# Redesigning a minibinder against a DUF952 protein

The surface this binder covers is a patch of aromatic and other hydrophobic side chains, bordered by aspartates and histidines. It belongs to a DUF952 domain-containing protein from the Terrabacteria group. Every structure and outcome here is a computational prediction, untested by experiment.

Target sequence: METYHRESAAAREAGITYHLVPVPVWEAAKSTEWYTPEAYEADGFIHCTNGIDQLVDVATMFYVADDREFRVLVLDVSSINSDIRYDDDGQLFPHIYGPLNTSAVVGEFAVSRLDDGTFLSINR

Starting binder, 73 residues: RSFREEFRKFEKFLERLIAFLSKHKKMSEILEFAREMLAEFEKDDPDDPDDPFSLPFFISLRDEILKYLRPII

This is the structural model for those sequences.
């Protein structure tokens, strides 16, 4: 609990959030103006997470069996054109209600994994 | 054949779920349910393959839990 809230406060203070995406999906989309993730139609929003330790725990929960390579995108919140909301009490999971303008992506990095599919944080 | 492997995968899923939920106060009902499920799961003999209904039930339950969590995260 303390770690996740500390990470979220740091991300919110820095004006950033994080988004996880399979490499093939991002490679296809990154040169376009707008991006939606694979599950966008079913979910109705784009998932974001305000911390790397938290993000990899979420990723392991949902994507442990998905053997594709993944990227973490660093998003500049003030640059996001679509509506972004913090629907949860802890402000841990921003939701973007609309496509993501790719101009909001200010960084990206690879995610390491164990052989069993566990996603590893670059933090401790 | 693969029952033991799938059984251990579900146990690992529950352990991951409990660890995750213990870091999120507002999910306390799900956390308590997950802890009870793990306790029941660990009391069962993983070497008793007599009831394939057990494995399909737990797989379905995992999917239901993830479906419930997805709109929150």
């Amino acid at each position: 609990m303390e770690t996740y809230h500390r990470e979220s406060a740091a991300a919110r203070e820095a004006g950033i959030t994080y988004h996880l995406v399979p490499v093939p999906v991002w490679e296809a989309a990154k040169s376009t103006e707008w991006y939606t993730p694979e599950a966008y139609e079913a979910d109705g929003f784009i998932h974001c997470t305000n911390g790397i330790d938290q993000l990899v725990d979420v990723a392991t929960m949902f994507y442990v069996a998905d053997d594709r390579e993944f990227r973490v995108l660093v998003l500049d919140v003030s640059s996001i054109n679509s509506d972004i909301r913090y629907d949860d009490d802890g402000q841990l999971f921003p939701h973007i209600y609309g496509p993501l303008n790719t101009s909001a992506v200010v960084g990206e990095f690879a995610v390491s994994r164990l052989d069993d599919g566990t996603f590893l944080s670059i933090n401790r | 054949r693969s029952f033991r492997e799938e059984f251990r995968k579900f146990e690992k899923f529950l352990e991951r779920l409990i660890a995750f939920l213990s870091k999120h106060k507002k999910m306390s009902e799900i956390l308590e349910f997950a802890r009870e499920m793990l306790a029941e799961f660990e009391k069962d003999d993983p070497d008793d393959p007599d009831d394939p209904f057990s494995l399909p039930f737990f797989i379905s339950l995992r999917d239901e839990i993830l479906k419930y969590l997805r709109p929150i995260i």

At the start, the binder's first helix lays Phe20 against target Tyr4, Val58 and Met61, while its third helix and terminal residue gather around target Phe62. Each design adds mutations to the baseline, the best design so far, and is ranked against it.

## Design 1: arginine 70 to valine, isoleucine 73 to asparagine

What happens when the third helix gives up a charge and the terminal residue turns polar?

Result: The design ranks far worse. In the baseline, binder Arg70 forms a salt bridge with target Asp43, and Ile73 rests on target Val58, Phe62 and Phe93. The mutant has no reliably predicted placement. Valine cannot pair with an acid and asparagine suits a hydrophobic patch poorly, so either could be responsible.

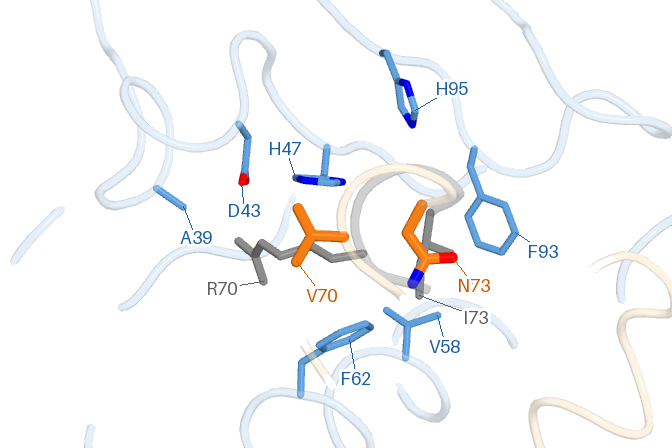
Arginine 70 to valine and isoleucine 73 to asparagine near target Asp43, Val58, Phe62 and Phe93, with old side chains gray, new ones orange and target residues blue. These views use one predicted model apiece and draw its polar contacts as dashes; the text goes by what most predictions agree on, which may be fewer bonds.

## Design 2: histidine 24 to tyrosine, proline 71 to valine

How does a larger ring in the first helix fare alongside valine in the third?

Result: The ranking is about the same, so the baseline stays. Binder His24 lies against target Tyr4 and Phe93, whereas tyrosine meets Leu92 and Phe93, perhaps an even trade. Binder position 71 only grazes target Phe45 and His95 with either side chain.

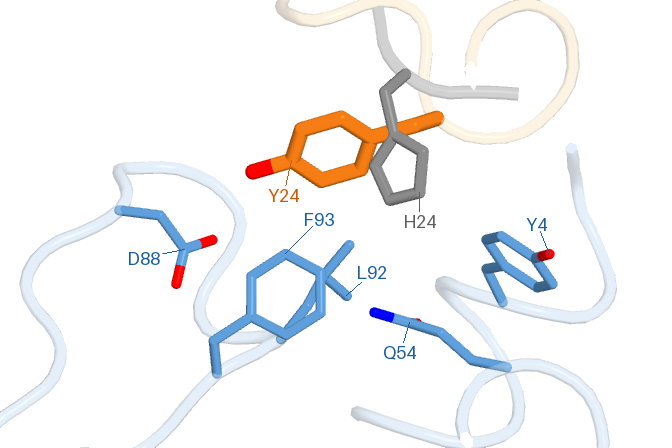
Histidine 24 to tyrosine near target Tyr4, Leu92 and Phe93.

## Design 3: arginine 16 to serine, leucine 17 to valine, lysine 23 to tryptophan, isoleucine 73 to tyrosine

What comes of shrinking two side chains and making two aromatic?

Result: This design ranks worse. Binder Trp23 reaches target His5 and Leu92, Tyr73 adds a hydrogen bond to target Tyr63, and Val17, like leucine, just brushes target Met61. However, binder positions 16 and 23 lose their salt bridges to target Asp116 and Asp57. Those losses may outweigh the gains, though no mutation is isolated.

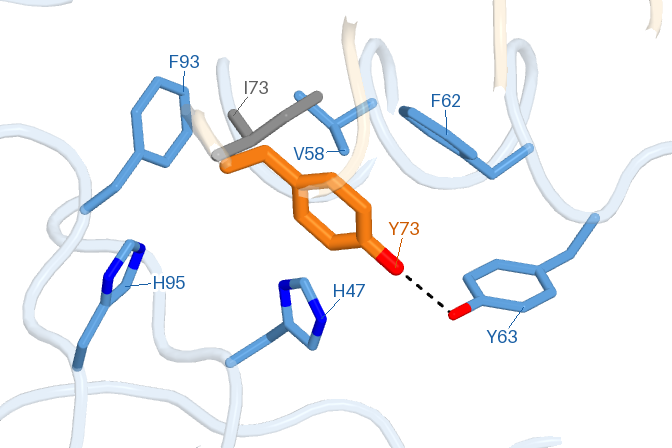
Isoleucine 73 to tyrosine near target Val58, Phe62, Tyr63 and Phe93.

## Design 4: glutamate 11 to leucine

What does a hydrophobic side chain do early in the first helix?

Result: It ranks worse, and the mutant's placement is uncertain. Binder Glu11 has no lasting target contact, so contacts do not explain the drop. Its charge may help the binder itself.

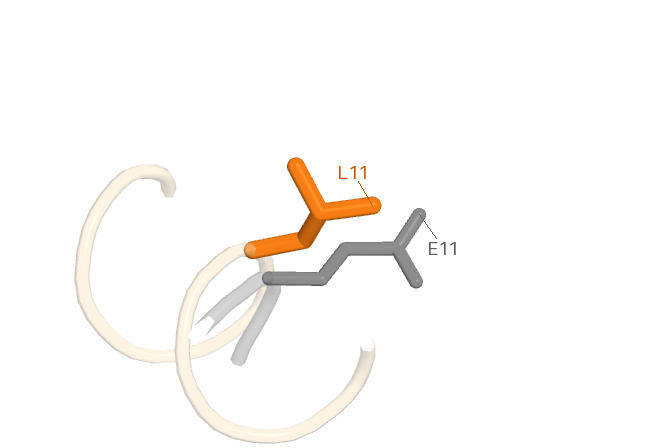
Glutamate 11 to leucine, with no target residue close enough to draw.

## Design 5: phenylalanine 13 to methionine

How does a flexible chain compare with a ring in the first helix?

Result: Methionine ranks worse. Binder Phe13 makes no consistent target contact in this baseline, and the mutant cannot be placed with confidence. The ring might support the binder's fold, but the contacts leave the cause open.

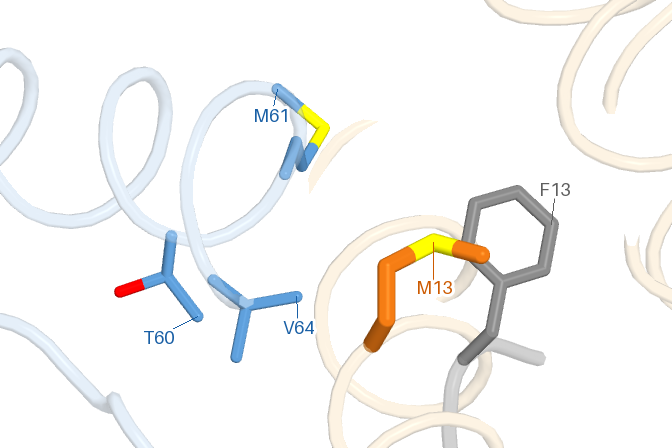
Phenylalanine 13 to methionine near target Thr60, Met61 and Val64.

## Design 6: lysine 26 to leucine

What follows from removing a charge in the loop after the first helix?

Result: The rank hardly moves, and the baseline is kept. Binder Lys26 leans on target Asp89, while leucine finds no regular partner, so that contact seems dispensable.

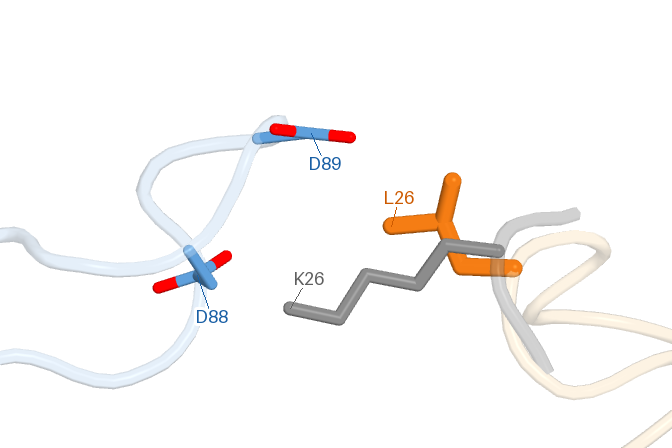
Lysine 26 to leucine near target Asp88 and Asp89.

## Design 7: lysine 26 to glutamate, isoleucine 73 to leucine

What if that loop charge is reversed and the terminal side chain reshaped?

Result: The pair ranks better and becomes the baseline. Binder Leu73 still covers target Val58, Phe62 and Phe93, but lacks isoleucine's backbone hydrogen bonds to target His47 and His95. Binder Glu26 leaves target Asp89 and sits near the like-charged Asp88. These contacts do not explain the gain, and neither mutation can claim it alone.

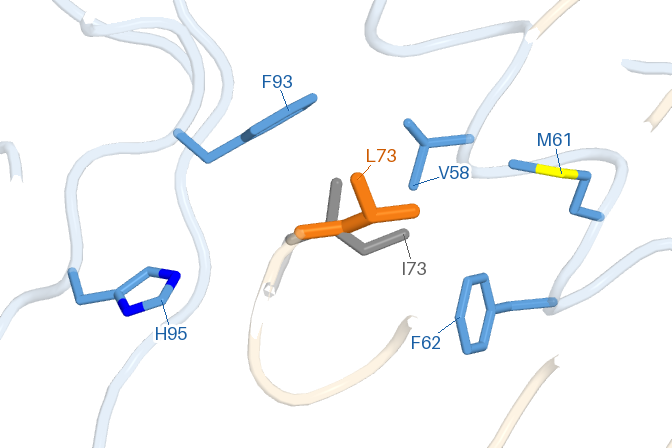
Isoleucine 73 to leucine near target Val58, Phe62 and Phe93.

## Design 8: histidine 24 to tyrosine

How does this tyrosine fare by itself on the new baseline?

Result: It ranks about level and is not kept. Binder position 24 again exchanges target Tyr4 for Leu92 while holding Phe93. Nearby, binder Phe20 gains target Phe93 and loses Asp57, suggesting a rearrangement with little net benefit.

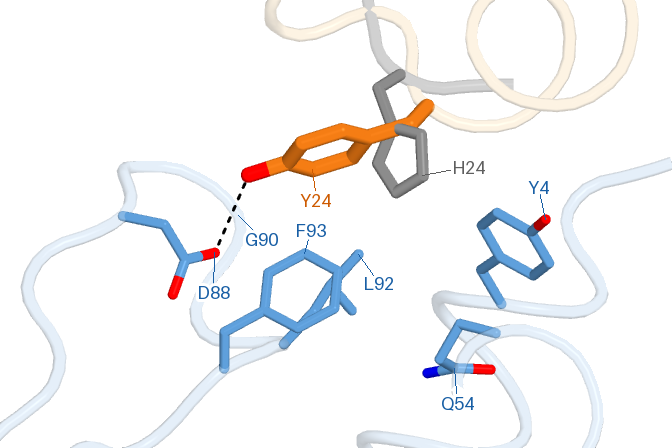
Histidine 24 to tyrosine near target Tyr4, Leu92 and Phe93.

## Design 9: lysine 12 to leucine, phenylalanine 13 to lysine, leucine 17 to glutamine, proline 71 to leucine

What is the effect of reshuffling polar and hydrophobic residues, mostly along the first helix?

Result: The design ranks worse. Binder position 12 loses its salt bridge to target Asp116. Positions 13 and 17, which skim target Met61, become polar, and Lys13 no longer reaches it. Binder Leu71 stays as marginal as proline. The lost charge pair or a less hydrophobic helix face could each contribute.

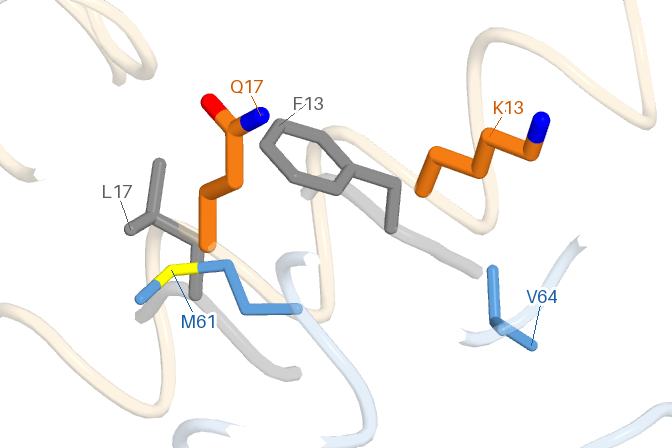
Leucine 17 to glutamine and phenylalanine 13 to lysine near target Met61 and Val64.

## Design 10: histidine 24 to tyrosine, glutamate 26 to leucine

What happens when the tyrosine is paired with an uncharged loop residue?

Result: The ranking is essentially unchanged, and the baseline stands. Binder Tyr24 now lies against target Tyr4, Gln54 and Asp57, hydrogen bonding to Asp57, and Leu26 removes the like charge near target Asp88. Binder Phe13 and Leu17 settle onto target Met61, but Phe20 and Lys23 lose target Tyr4, which may offset the gains.

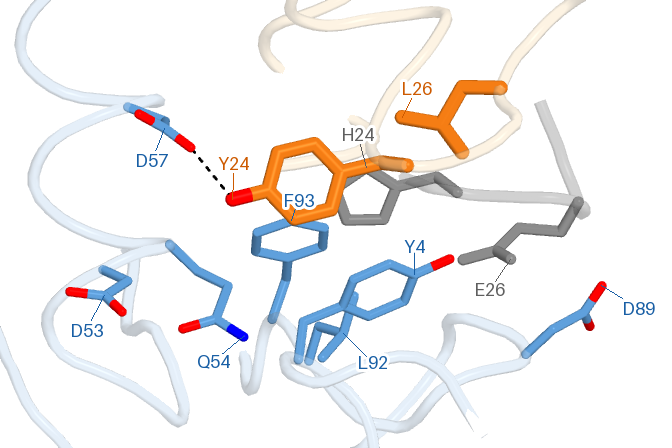
Histidine 24 to tyrosine and glutamate 26 to leucine near target Tyr4, Gln54, Asp57 and Asp89.

## Design 11: proline 71 to lysine

What does a positive charge do at the end of the third helix?

Result: It ranks about the same and is set aside. Like proline, binder Lys71 only grazes target Phe45 and His95. Its neighbor Ile72 gains a backbone hydrogen bond to target His95, to no evident advantage.

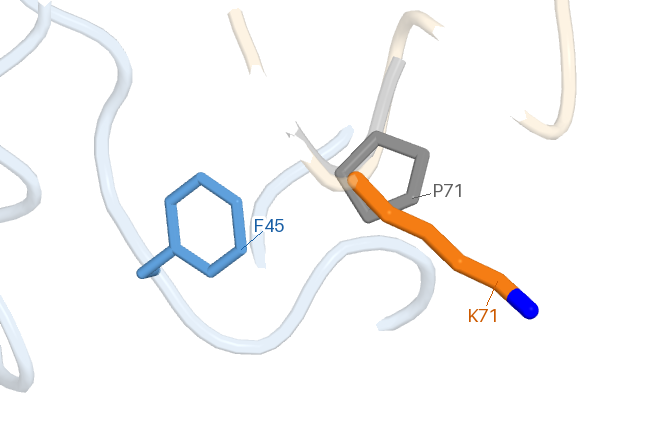
Proline 71 to lysine near target Phe45.

## Design 12: arginine 16 to leucine

How does leucine compare with arginine midway along the first helix?

Result: Leucine ranks worse. It keeps contact with target Thr60 and adds Met61, but gives up binder Arg16's salt bridge to target Asp116 and hydrogen bond to Thr118. This lone mutation suggests that the polar pairing is worth more here than extra hydrophobic contact.

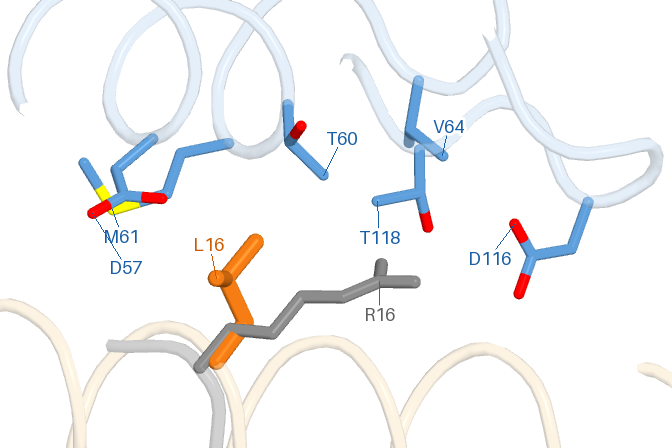
Arginine 16 to leucine near target Thr60, Met61, Asp116 and Thr118.

## Design 13: leucine 73 to phenylalanine

What if the terminal residue carries a ring?

Result: The design ranks worse. Binder Phe73 covers target Val58, Phe62 and Phe93 as leucine does, and adds a backbone hydrogen bond to His47. Elsewhere, binder Arg70 gains target His47 and Tyr63, while Phe20 loses Tyr4. The bulkier ring may shift the binder unfavorably, though the contacts do not settle this.

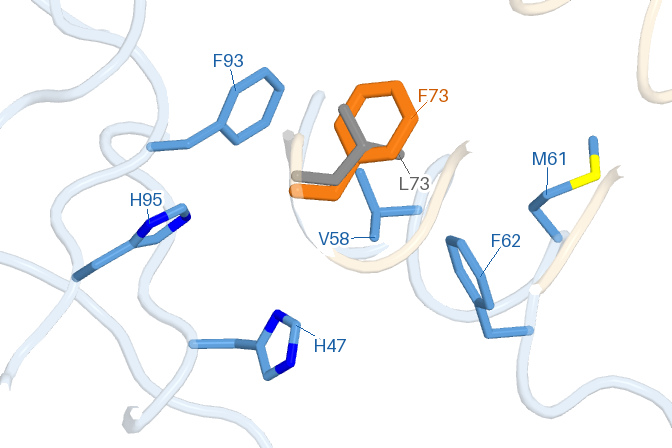
Leucine 73 to phenylalanine near target His47, Val58, Phe62 and Phe93.

## Design 14: histidine 24 to tyrosine, proline 71 to lysine

How do the mutations of designs 8 and 11 behave together?

Result: Together they rank better, and both enter the baseline. Binder Tyr24 keeps histidine's partners, target Tyr4 and Phe93, adds Leu92 and hydrogen bonds to Asp88. Binder Lys71 remains peripheral, now also brushing target Asp87. Since neither mutation helps alone on the same baseline, the gain seems to need both, perhaps through a small shift in how the binder sits.

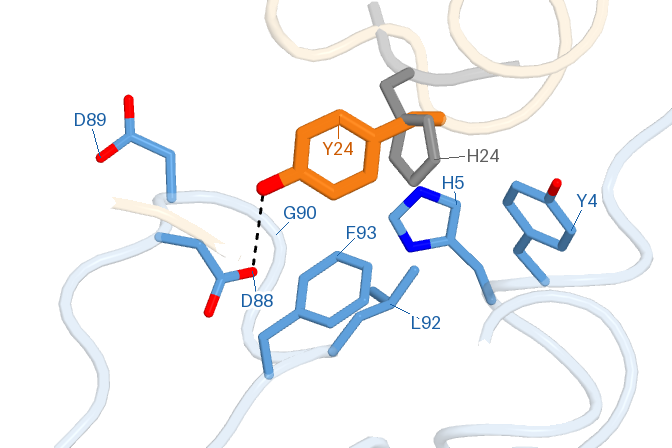
Histidine 24 to tyrosine near target Tyr4, Asp88, Leu92 and Phe93.

## Design 15: lysine 23 to histidine, glutamate 26 to leucine, isoleucine 72 to valine, leucine 73 to valine

What comes of removing two charges and trimming the last two residues?

Result: This set ranks better and is carried forward. Binder Val73 holds target Val58 and Phe93, regains Phe62, which leucine loses in design 14, and adds a backbone hydrogen bond to His47. Binder His23 keeps target Tyr4 but drops the Asp57 salt bridge, while Leu26 and Val72 largely withdraw from the target. Binder Arg16 trades target Thr60 and Thr118 for Val64, retaining Asp116. A compact terminus may fit more snugly, but the credit cannot be divided.

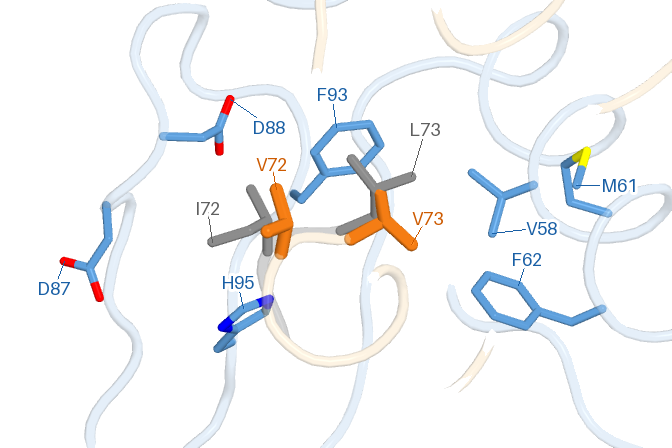
Leucine 73 to valine and isoleucine 72 to valine near target Val58, Phe62, Phe93 and His95.

## Design 16: arginine 16 to lysine, leucine 69 to tyrosine

What happens with a different positive side chain in the first helix and a ring in the third?

Result: The design ranks far worse, with no dependable placement. In the baseline, binder Arg16 pairs with target Asp116 and Leu69 rests on target Phe62. Lysine may not reproduce arginine's reach and geometry, or tyrosine may crowd Phe62.

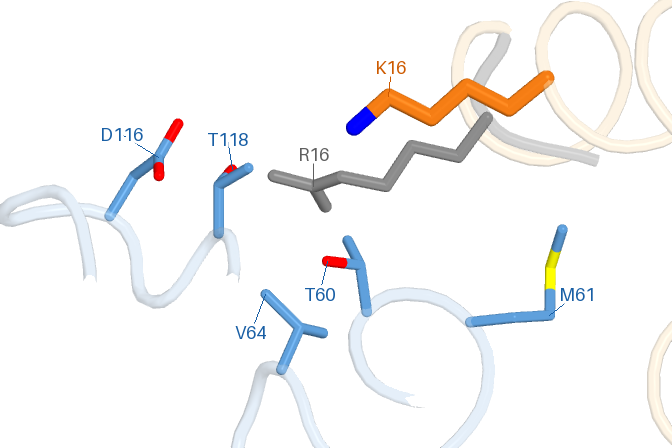
Arginine 16 to lysine near target Val64, Asp116 and Thr118.

## Design 17: phenylalanine 53 to aspartate

What does an acid do in place of a ring early in the third helix?

Result: Aspartate ranks better and is kept. Binder position 53 has no persistent target contact either way, and Val73 loses its backbone hydrogen bond to target His47, so contacts do not explain the gain. Aspartate often stabilizes the start of a helix, which may apply here.

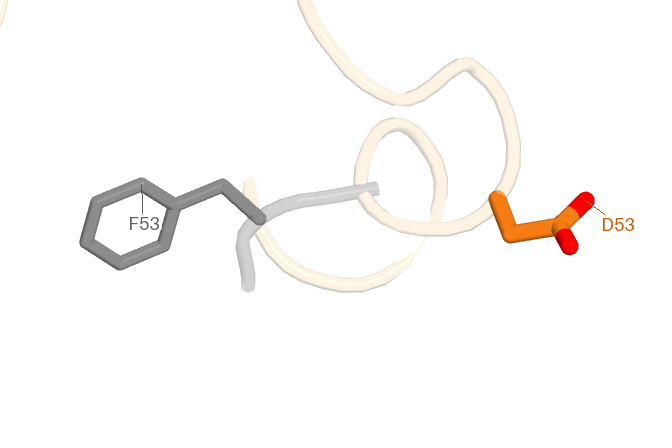
Phenylalanine 53 to aspartate, with the old binder laid onto the new pose and no target residue close enough to draw.

## The final design

Design 17 is the best overall. It carries the mutations accumulated through designs 7, 14, 15 and 17, ranks far better than the start and has a confidently predicted interface.

Final sequence: RSFREEFRKFEKFLERLIAFLSHYKLMSEILEFAREMLAEFEKDDPDDPDDPDSLPFFISLRDEILKYLRKVV

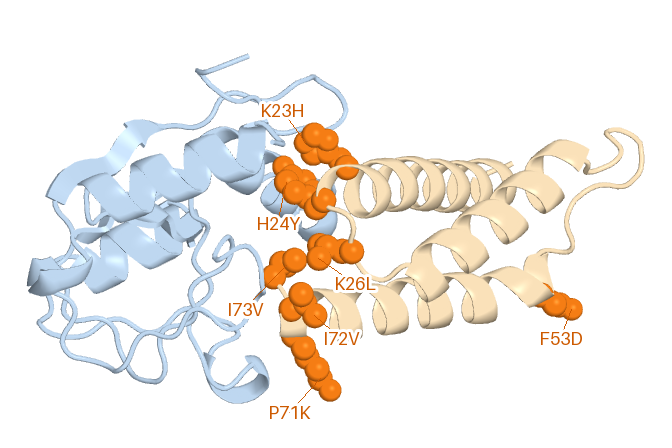
The final complex, with the target pale blue, the binder pale orange and side chains that differ from the start as orange spheres.

## What this target wants from a binder

The predictions favor hydrophobic cover over target Val58, Met61, Phe62 and Phe93. Binder Phe13, Leu17, Phe20 and Leu66 surround Met61, while Leu66, Leu69 and Val73 meet Phe62. Position 73 does best with a branched aliphatic side chain.

Around that patch, they favor binder Arg16 paired with target Asp116, and retain Arg70 paired with Asp43 and Lys25 with Glu2. Binder His23 and Tyr24 lie against target Tyr4, with Tyr24 ending up hydrogen bonded to Asp57, though tyrosine helps only in combination. Binder positions 26 and 71 tolerate varied side chains, and position 53 prefers aspartate to phenylalanine.

The predictions argue against replacing binder Arg16, Phe13 or Glu11, and against a ring at position 73. Asparagine at 73, valine at 70 and tyrosine at 69 are also suspect, although each appears only alongside another mutation.